Nanobody substitutions against a MazF family transcriptional regulator from Acidihalobacter

Target sequence: MKEGDIVLAAFPYMESETKKFRPALVWKTTPVSASLIFISSQKLVAAYPTEVVLSKEESNLIGLSRTSKVDFGKRVTVHVVDVKKTLGHIARLPKKTLRRFALAADAAGLID

Starting nanobody (both chains numbered sequentially, without an antibody scheme): QVQLVESGGGLVQAGGSLTLSCVASGRTSVIAVVGWFRQAPGKEREFVAAIRWSGRTTNYADSVKGRFTISRDDAKNTVYLQMNSLKPEETAVYYCAASFPTFGPRNEKLYVYWGQGTQVTVSS

Structure prediction before any mutation:
């Protein structure tokens, strides 16, 4: 697992003991943890400058089967044991799409 | 959004020195890393050096370690590549590029803003 990976991970669920596996973007890692950026297939309108909607074609490039929204404003840190598998990597995206990621990450305060 | 402009290329004798400059303008807050790449005729573009935009961490290709120095002038939004003891095989177009993520500064596919390049020619 490395930064820029698209992963399937078990997310904490506050109102249930059942964990849900969801796709996420790996933003930063330590030997024991990963900071994950949320990916959703719902509410596919970029309402905020921290959100990027990927076409189905762009989503497919990175191992996602559906039109997806990457929400740089929504992050969680998980233990590495909660990361199930790697689906793809953002390096497969076109440069223009990665520029949209840069703008959204900057708006979310993630560029240091 | 971000424009990068290289300068300082030219003709130099083997063993000589050149300093390349890369001036960044526009929304430079999206930049996390600036890197230099080069492409010799008939070859693939290769990594040369990178520096975090903050100026704290540098990375060099093994072939240039000890001869090349990358640095940043914080006040001028400018990154420099000082090239010493140049070899004829270092004749290439040198490109400045900027990456918003810090994911492996050697991976050219993650550099999303590119300059037009500056020619460096090292004569025998």
């Amino acid at each position: 697992m490395k930064e820029g990976d698209i992963v399937l991970a078990a997310f904490p669920y506050m109102e249930s003991e059942t964990k849900k596996f969801r796709p996420a973007l790996v933003w930063k890692t330590t030997p024991v943890s990963a900071s994950l950026i949320f990916i959703s297939s719902q509410k596919l309108v970029a309402a905020y400058p921290t959100e990027v909607v990927l076409s189905k074609e762009e989503s497919n490039l990175i191992g996602l089967s559906r039109t997806s929204k990457v929400d740089f404003g929504k992050r969680v840190t998980v233990h590495v044991v909660d990361v199930k598998k790697t689906l793809g990597h953002i390096a497969r995206l076109p440069k223009k799409t990665l520029r949209r990621f840069a703008l959204a990450a900057d708006a979310a305060g993630l560029i240091d | 959004q971000v424009q990068l402009v290289e300068s300082g290329g030219g003709l130099v004798q083997a063993g000589g020195s050149l300093t390349l400059s890369c001036v960044a303008s526009g929304r430079t807050s999206v930049i996390a890393v600036v890197g230099w790449f080069r492409q010799a005729p008939g070859k693939e573009r290769e990594f040369v050096a990178a520096i975090r935009w903050s100026g704290r961490t540098t990375n060099y290709a093994d072939s240039v370690k000890g001869r090349f120095t990358i640095s940043r002038d914080d006040a001028k939004n400018t990154v420099y590549l000082q090239m010493n003891s140049l070899k004829p095989e270092e004749t290439a177009v040198y490109y400045c590029a900027a990456s918003f993520p810090t994911f492996g500064p050697r991976n050219e596919k993650l550099y999303v803003y590119w300059g037009q390049g500056t020619q460096v020619t090292v004569s025998s």

All structures and binding effects here were computed, and none was measured in an experiment.

1. The first mutant was S29H/F103Y/Y111D. In the binder, Ser29 hydrogen-bonded to target Asp106, Phe103 packed on target Glu3, Gly4, Trp27 and Ile90, and Tyr111 grazed target Lys95. Predicted binding was far weaker than for the starting design, which remained the running best. No reliable pose emerged, so the cause was unclear.

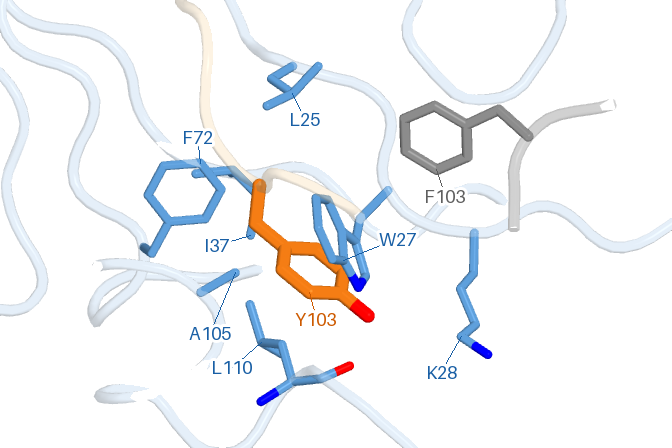
F103Y overlaid on the earlier pose near target Trp27 and Phe72, with the old side chain gray, the new one orange and target residues blue. In every panel, a dashed line is a polar contact in that particular model; the text goes by what most predictions agree on, which may be fewer bonds.

2. R52F/R56G/L110Y replaced binder Arg52, salt-bridged to target Asp112, along with Arg56, which had no lasting contact, and Leu110, which lay against target Ala91. Predicted affinity was much lower. The mutant could not be placed with confidence, but phenylalanine cannot form a salt bridge, which may have contributed.

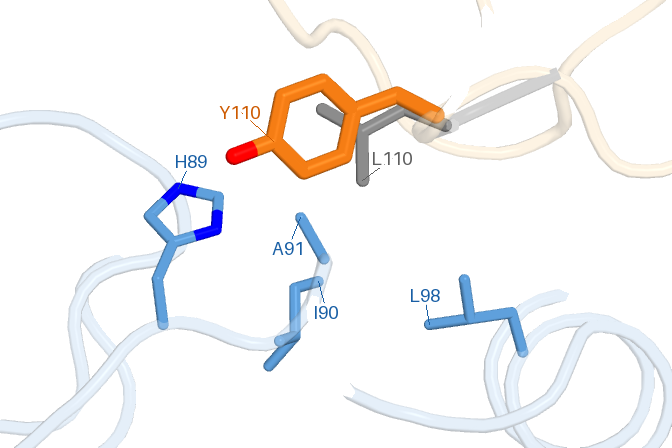
L110Y overlaid on the earlier pose near target His89, Ile90 and Ala91.

3. Before F100W/K109T/V112E, binder Phe100 sat among target Trp27, Leu98, Phe101, Ala102 and Ile111, and Lys109 brushed target Ala91 and Leu98. Binder Val112 packed on target Leu98 and Arg99, with a backbone hydrogen bond to the latter. The set was expected to hurt badly and gave no dependable pose. A larger ring and a new charge may have suited this largely nonpolar patch poorly.

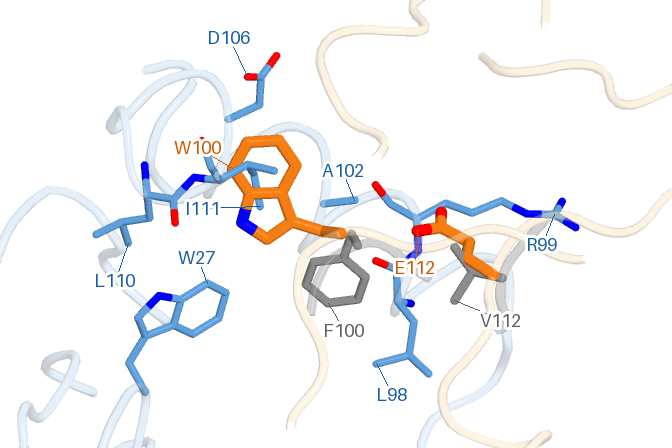
F100W and V112E overlaid on the earlier pose near target Trp27, Leu98 and Arg99.

4. I31L/F100V/N107W changed binder Phe100 together with Ile31 and Asn107, which only skimmed target Ile111 and Ala91, respectively. Predicted binding was far weaker, and the pose was uncertain. Valine probably could not span the surface the phenyl ring had covered.

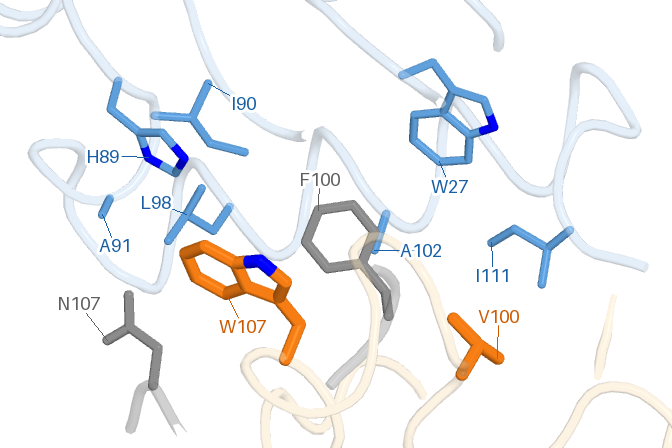
F100V and N107W near target Trp27, Ala91 and Leu98.

5. In V30I/V33T/T102G, the original binder Val30 packed on target Ala102, Leu103 and Asp106, Val33 had no steady partner, and Thr102 grazed target Glu3. Predicted affinity was higher, and this mutant became the running best. Ile30 kept only Asp106, while Thr33 and Gly102 made no lasting contact. Binder Phe100 traded target Ile111 for Ala105, and binder Leu110 gained target Ile90. Glycine may have let CDR3 settle differently, but the contacts did not clearly explain the gain.

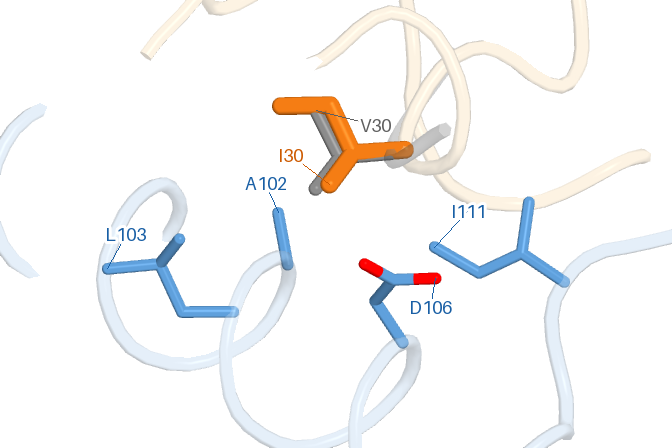
V30I near target Ala102, Leu103 and Asp106.

6. F100N/Y111N/Y113V removed three aromatics from the binder's CDR3: Phe100 in the nonpolar patch, Tyr111 at the edge of target Lys95, and Tyr113 against target Arg99. Predicted affinity was far lower, with no trustworthy pose. Small, polar asparagine was probably a poor match for the surroundings of Phe100.

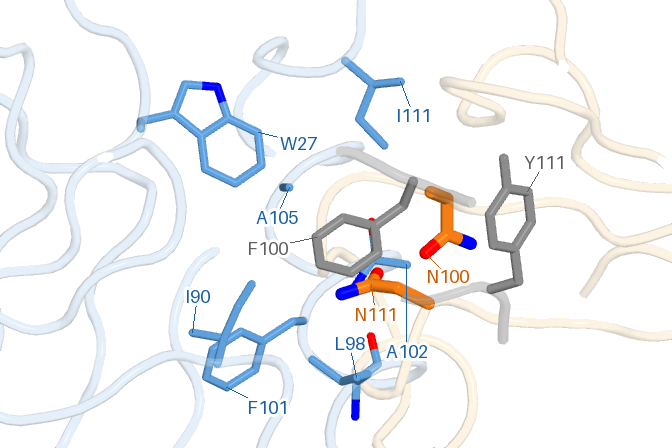
F100N and Y111N overlaid on the earlier pose near target Trp27, Leu98 and Phe101.

7. I30S/R52I/Y113I altered binder Ile30, Arg52 and Tyr113, whose target partners were Asp106, Asp112 and Arg99, respectively. These substitutions were expected to hurt greatly. The model found no convincing placement, though losing both a salt bridge and a ring against arginine was a plausible cause.

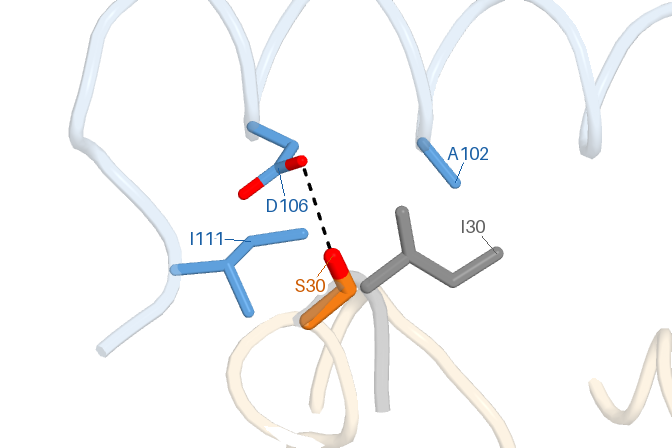
I30S near target Ala102, Asp106 and Ile111.

8. Next came R27H/F103V/Y111R. Binder Arg27 packed on target Leu103 and formed a salt bridge with target Asp106, Phe103 covered the site around target Gly4 and Ile90, and Tyr111 brushed target Lys95. Predicted binding was much weaker, and the pose was unresolved. Short, mostly neutral histidine probably replaced arginine poorly, and valine offered less packing surface than phenylalanine.

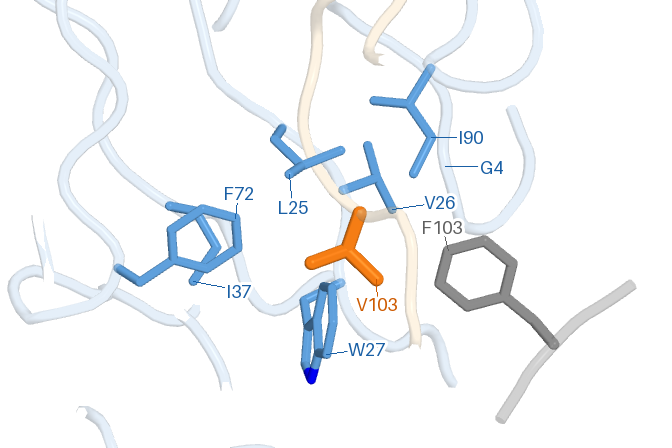
F103V overlaid on the earlier pose near target Gly4, Trp27 and Ile90.

9. R27K/S54Y/F103Y revisited binder Arg27 and Phe103 and also replaced Ser54, which hydrogen-bonded to the backbone of target Asp112. Predicted affinity was far lower. Lys27 preserved arginine's contacts, but Tyr54 merely packed on Asp112, and binder Arg52 lost its salt bridge there. Tyr103 retained only target Glu3, adding a backbone hydrogen bond to it, and binder Phe100 replaced Leu110 against target Ile90. Disruption at Asp112 and around the Phe103 site probably both mattered.

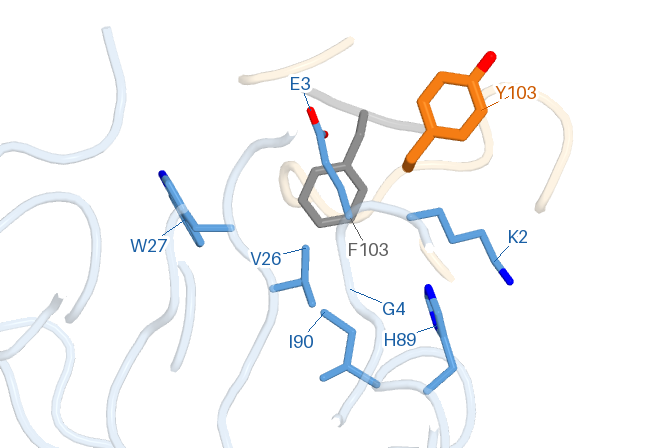
F103Y near target Glu3, Gly4, Trp27 and Ile90.

10. F100I/V112L/Y113N changed binder Phe100, Val112 and Tyr113, which together covered target Trp27, Ala105 and the helical stretch from Leu98 to Ala102. The combination was expected to hurt severely. Leu112 added target Lys95, but Ile100 held only Ala102 and Asn113 had no steady contact. Binder Ser29 lost its hydrogen bond, Arg27 left target Leu103, and Arg52 switched from target Asp112 to Glu3. Without the two rings, the binder appeared to shift.

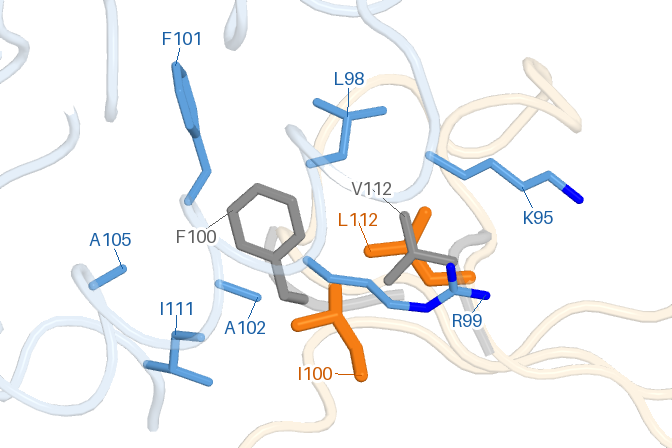
F100I and V112L near target Lys95, Leu98, Arg99 and Ala102.

11. I30V/S54N/F103Y acted on binder Ile30 beside target Asp106, Ser54 at target Asp112, and Phe103 near target Gly4. Predicted binding was weaker. Val30 regained target Ala102 and Leu103, but Asn54 packed on Asp112 without the hydrogen bond, and Tyr103 only grazed target Glu3. As in mutant 9, the tyrosine hydroxyl may have been hard to accommodate, although position 54 changed both times too.

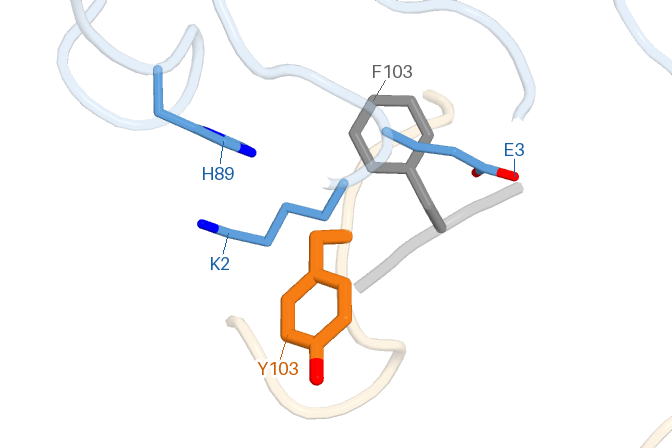
F103Y near target Lys2, Glu3 and His89, with the old binder overlaid on the new pose.

12. R27Y/F103L/Y113R replaced binder Arg27, paired with target Asp106, Phe103, resting on target Trp27 and Ile90, and Tyr113, lying against target Arg99. Predicted affinity was much lower, and no credible pose was found. The mutant gave up a salt bridge and may have put like charges together at Arg99.

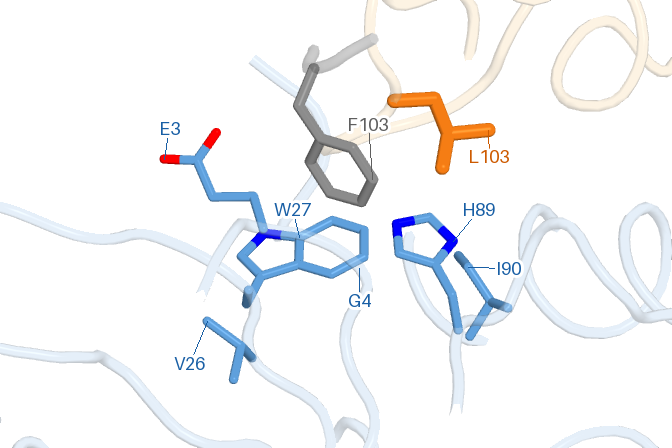
F103L overlaid on the earlier pose near target Gly4, Trp27 and Ile90.

13. Before I30Y/I31M/F100L, binder Ile30 touched target Asp106, Ile31 skimmed target Ile111, and Phe100 occupied the nonpolar patch. Predicted binding came out far weaker. Tyr30 and Met31 made only glancing contacts, and Leu100 kept target Leu98, Phe101 and Ala102 but lost Trp27 and Ala105. New packing by binder Pro101 on target Ala102 and binder Phe103 on target Leu25 apparently did not compensate.

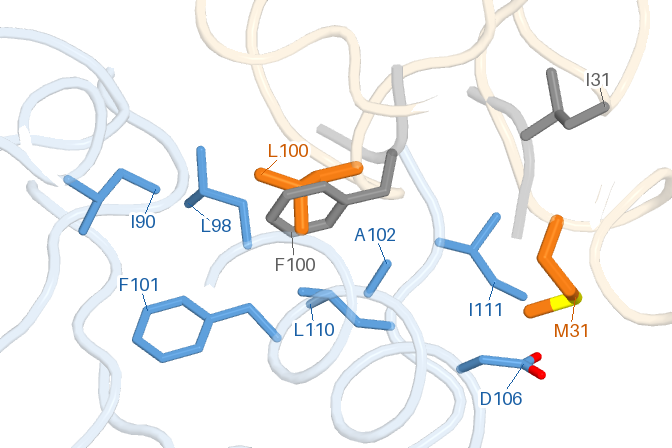
F100L and I31M near target Leu98, Phe101, Ala102 and Ile111.

14. I30L/S54T/F100W again changed binder Ile30 and Phe100, this time with Ser54, the hydrogen-bond partner of target Asp112. Predicted affinity was far lower. Leu30 added target Ala102 and Leu103, and Trp100 reached target Phe72 but left Leu98. Thr54 had no stable contact, and binder Leu110 lost target Ile90. The larger indole may have displaced CDR3, though the missing serine bond could also have counted.

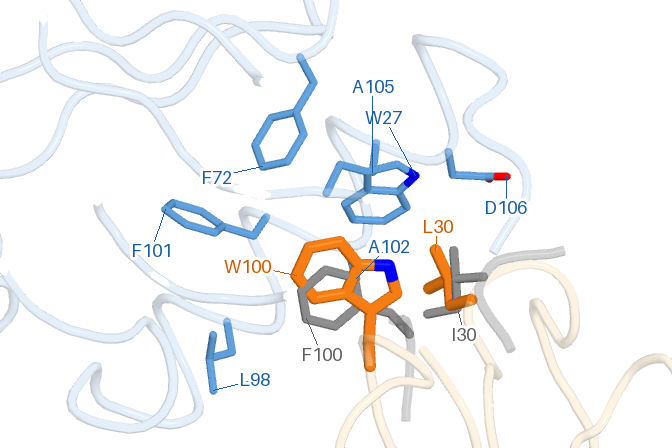
F100W and I30L near target Trp27, Phe72, Ala102 and Asp106.

15. I30L/A32F/Y111W involved binder Ile30, against target Asp106, and Ala32 and Tyr111, which lightly touched target Ile111 and Lys95, respectively. It was expected to hurt heavily. With no reliable pose, crowding by the larger rings was only a guess.

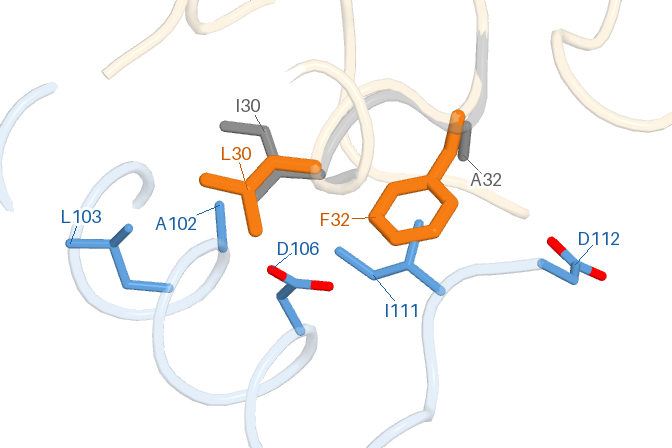
I30L and A32F overlaid on the earlier pose near target Asp106, Ile111 and Asp112.

16. F100Y/F103P/Y113V replaced the binder rings that packed on target Phe101, Ile90 and Arg99, respectively. Predicted binding was much weaker, and the placement was doubtful. A hydroxyl in the nonpolar patch, a proline constraining the loop and a lost ring at position 113 could each have contributed.

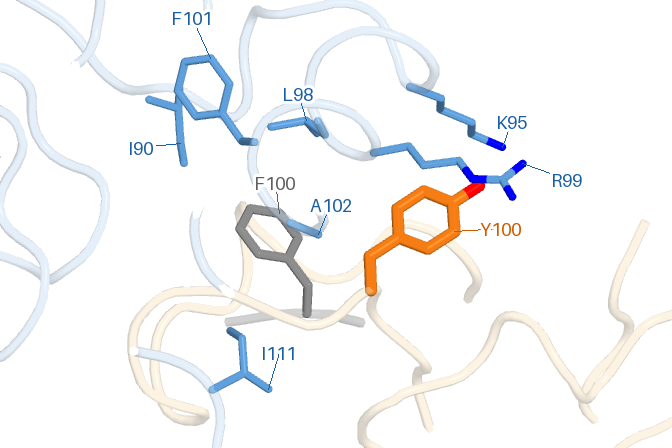
F100Y near target Leu98, Phe101 and Ala102.

17. In R27I/S54D/L110I, binder Arg27 and Ser54 had bonded to target Asp106 and Asp112, respectively, and Leu110 had packed on target Ile90 and Ala91. Predicted affinity was far lower, without a dependable pose. Removing a positive charge and adding a negative one probably worked against both target aspartates.

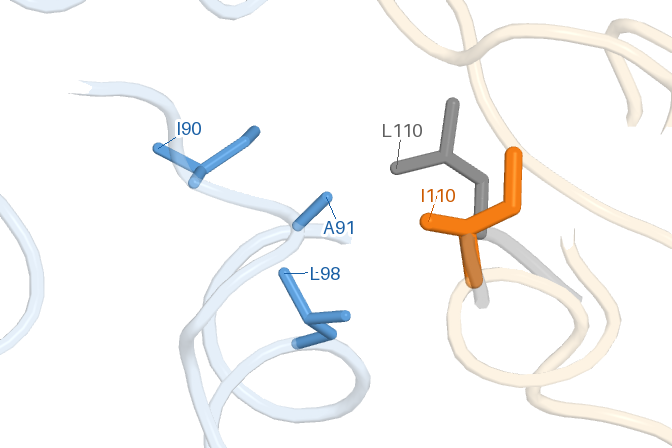
L110I near target Ile90, Ala91 and Leu98.

18. I30V/P101V/V112I changed binder Ile30, on target Asp106, Pro101, on target Trp27, and Val112, on target Leu98 and Arg99. Predicted binding was stronger, making this the new running best. Val30 added target Ala102, Val101 kept Trp27, and Ile112 reached target Lys95 while retaining valine's packing and backbone hydrogen bond. Binder Phe100 regained target Ile111, although Phe103 left Trp27. Slightly fuller packing around an intact Phe100 may have helped, but no substitution was tested alone.

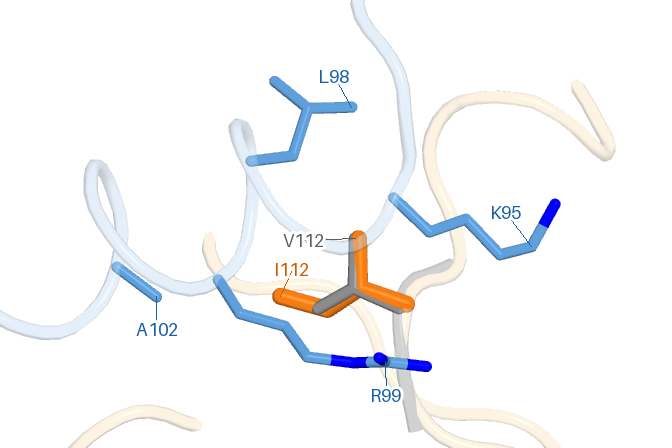
V112I near target Lys95, Leu98 and Arg99.

19. L110G/Y111F/Y113W replaced binder Leu110, now against target His89, Ile90 and Ala91, Tyr111, grazing target Lys95, and Tyr113, on target Arg99. Predicted affinity was much lower. Trp113 added target Ala102 and Phe111 still grazed Lys95, but Gly110 had no steady contact. Binder Phe103 gained target His89 and Ala91 and lost Gly4, perhaps moving toward the gap left by leucine, the likeliest source of the drop.

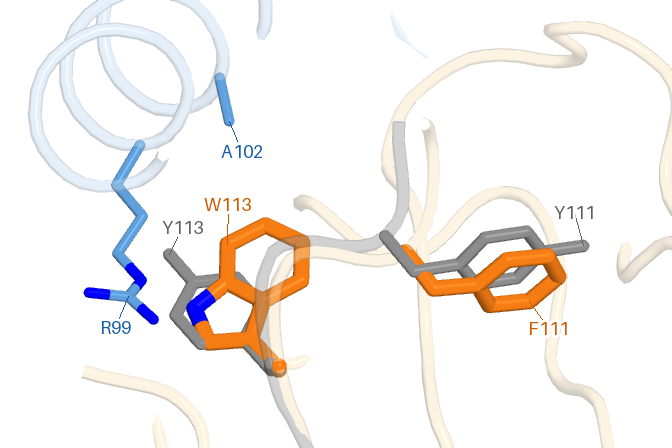
Y113W and Y111F near target Arg99 and Ala102.

Mutant 18 was the best overall, carrying V33T/P101V/T102G/V112I relative to the start. Its predicted binding was far stronger than the starting design's, and its interface was modelled with confidence.

Final sequence: QVQLVESGGGLVQAGGSLTLSCVASGRTSVIATVGWFRQAPGKEREFVAAIRWSGRTTNYADSVKGRFTISRDDAKNTVYLQMNSLKPEETAVYYCAASFVGFGPRNEKLYIYWGQGTQVTVSS

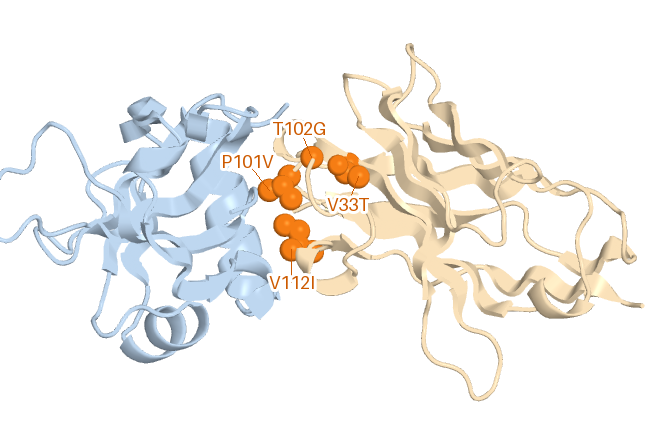
The final complex, with the target pale blue, the binder pale orange and side chains that differ from the start as orange spheres.

The predictions favored a nonpolar CDR3 centered on binder Phe100, covering target Trp27, Leu98, Phe101, Ala102, Ala105 and Ile111. Around it, they favored binder Phe103 against target Glu3, Gly4 and Ile90, Leu110 against target His89 to Ala91, a branched nonpolar residue at 112 against target Lys95, Leu98 and Arg99, and Tyr113 on target Arg99. The target's aspartates were best served by positive charges and small hydrogen-bonding side chains: binder Arg27 and Ser29 for Asp106, with Val30 packed alongside, and binder Arg52 and Ser54 for Asp112.

The predictions argued against replacing either binder phenylalanine, even with tyrosine, and against removing those charges and hydrogen bonds or the side chain of binder Leu110. Gains came from modest changes beside these anchors. Because substitutions always came in groups, each single-position preference remained an inference.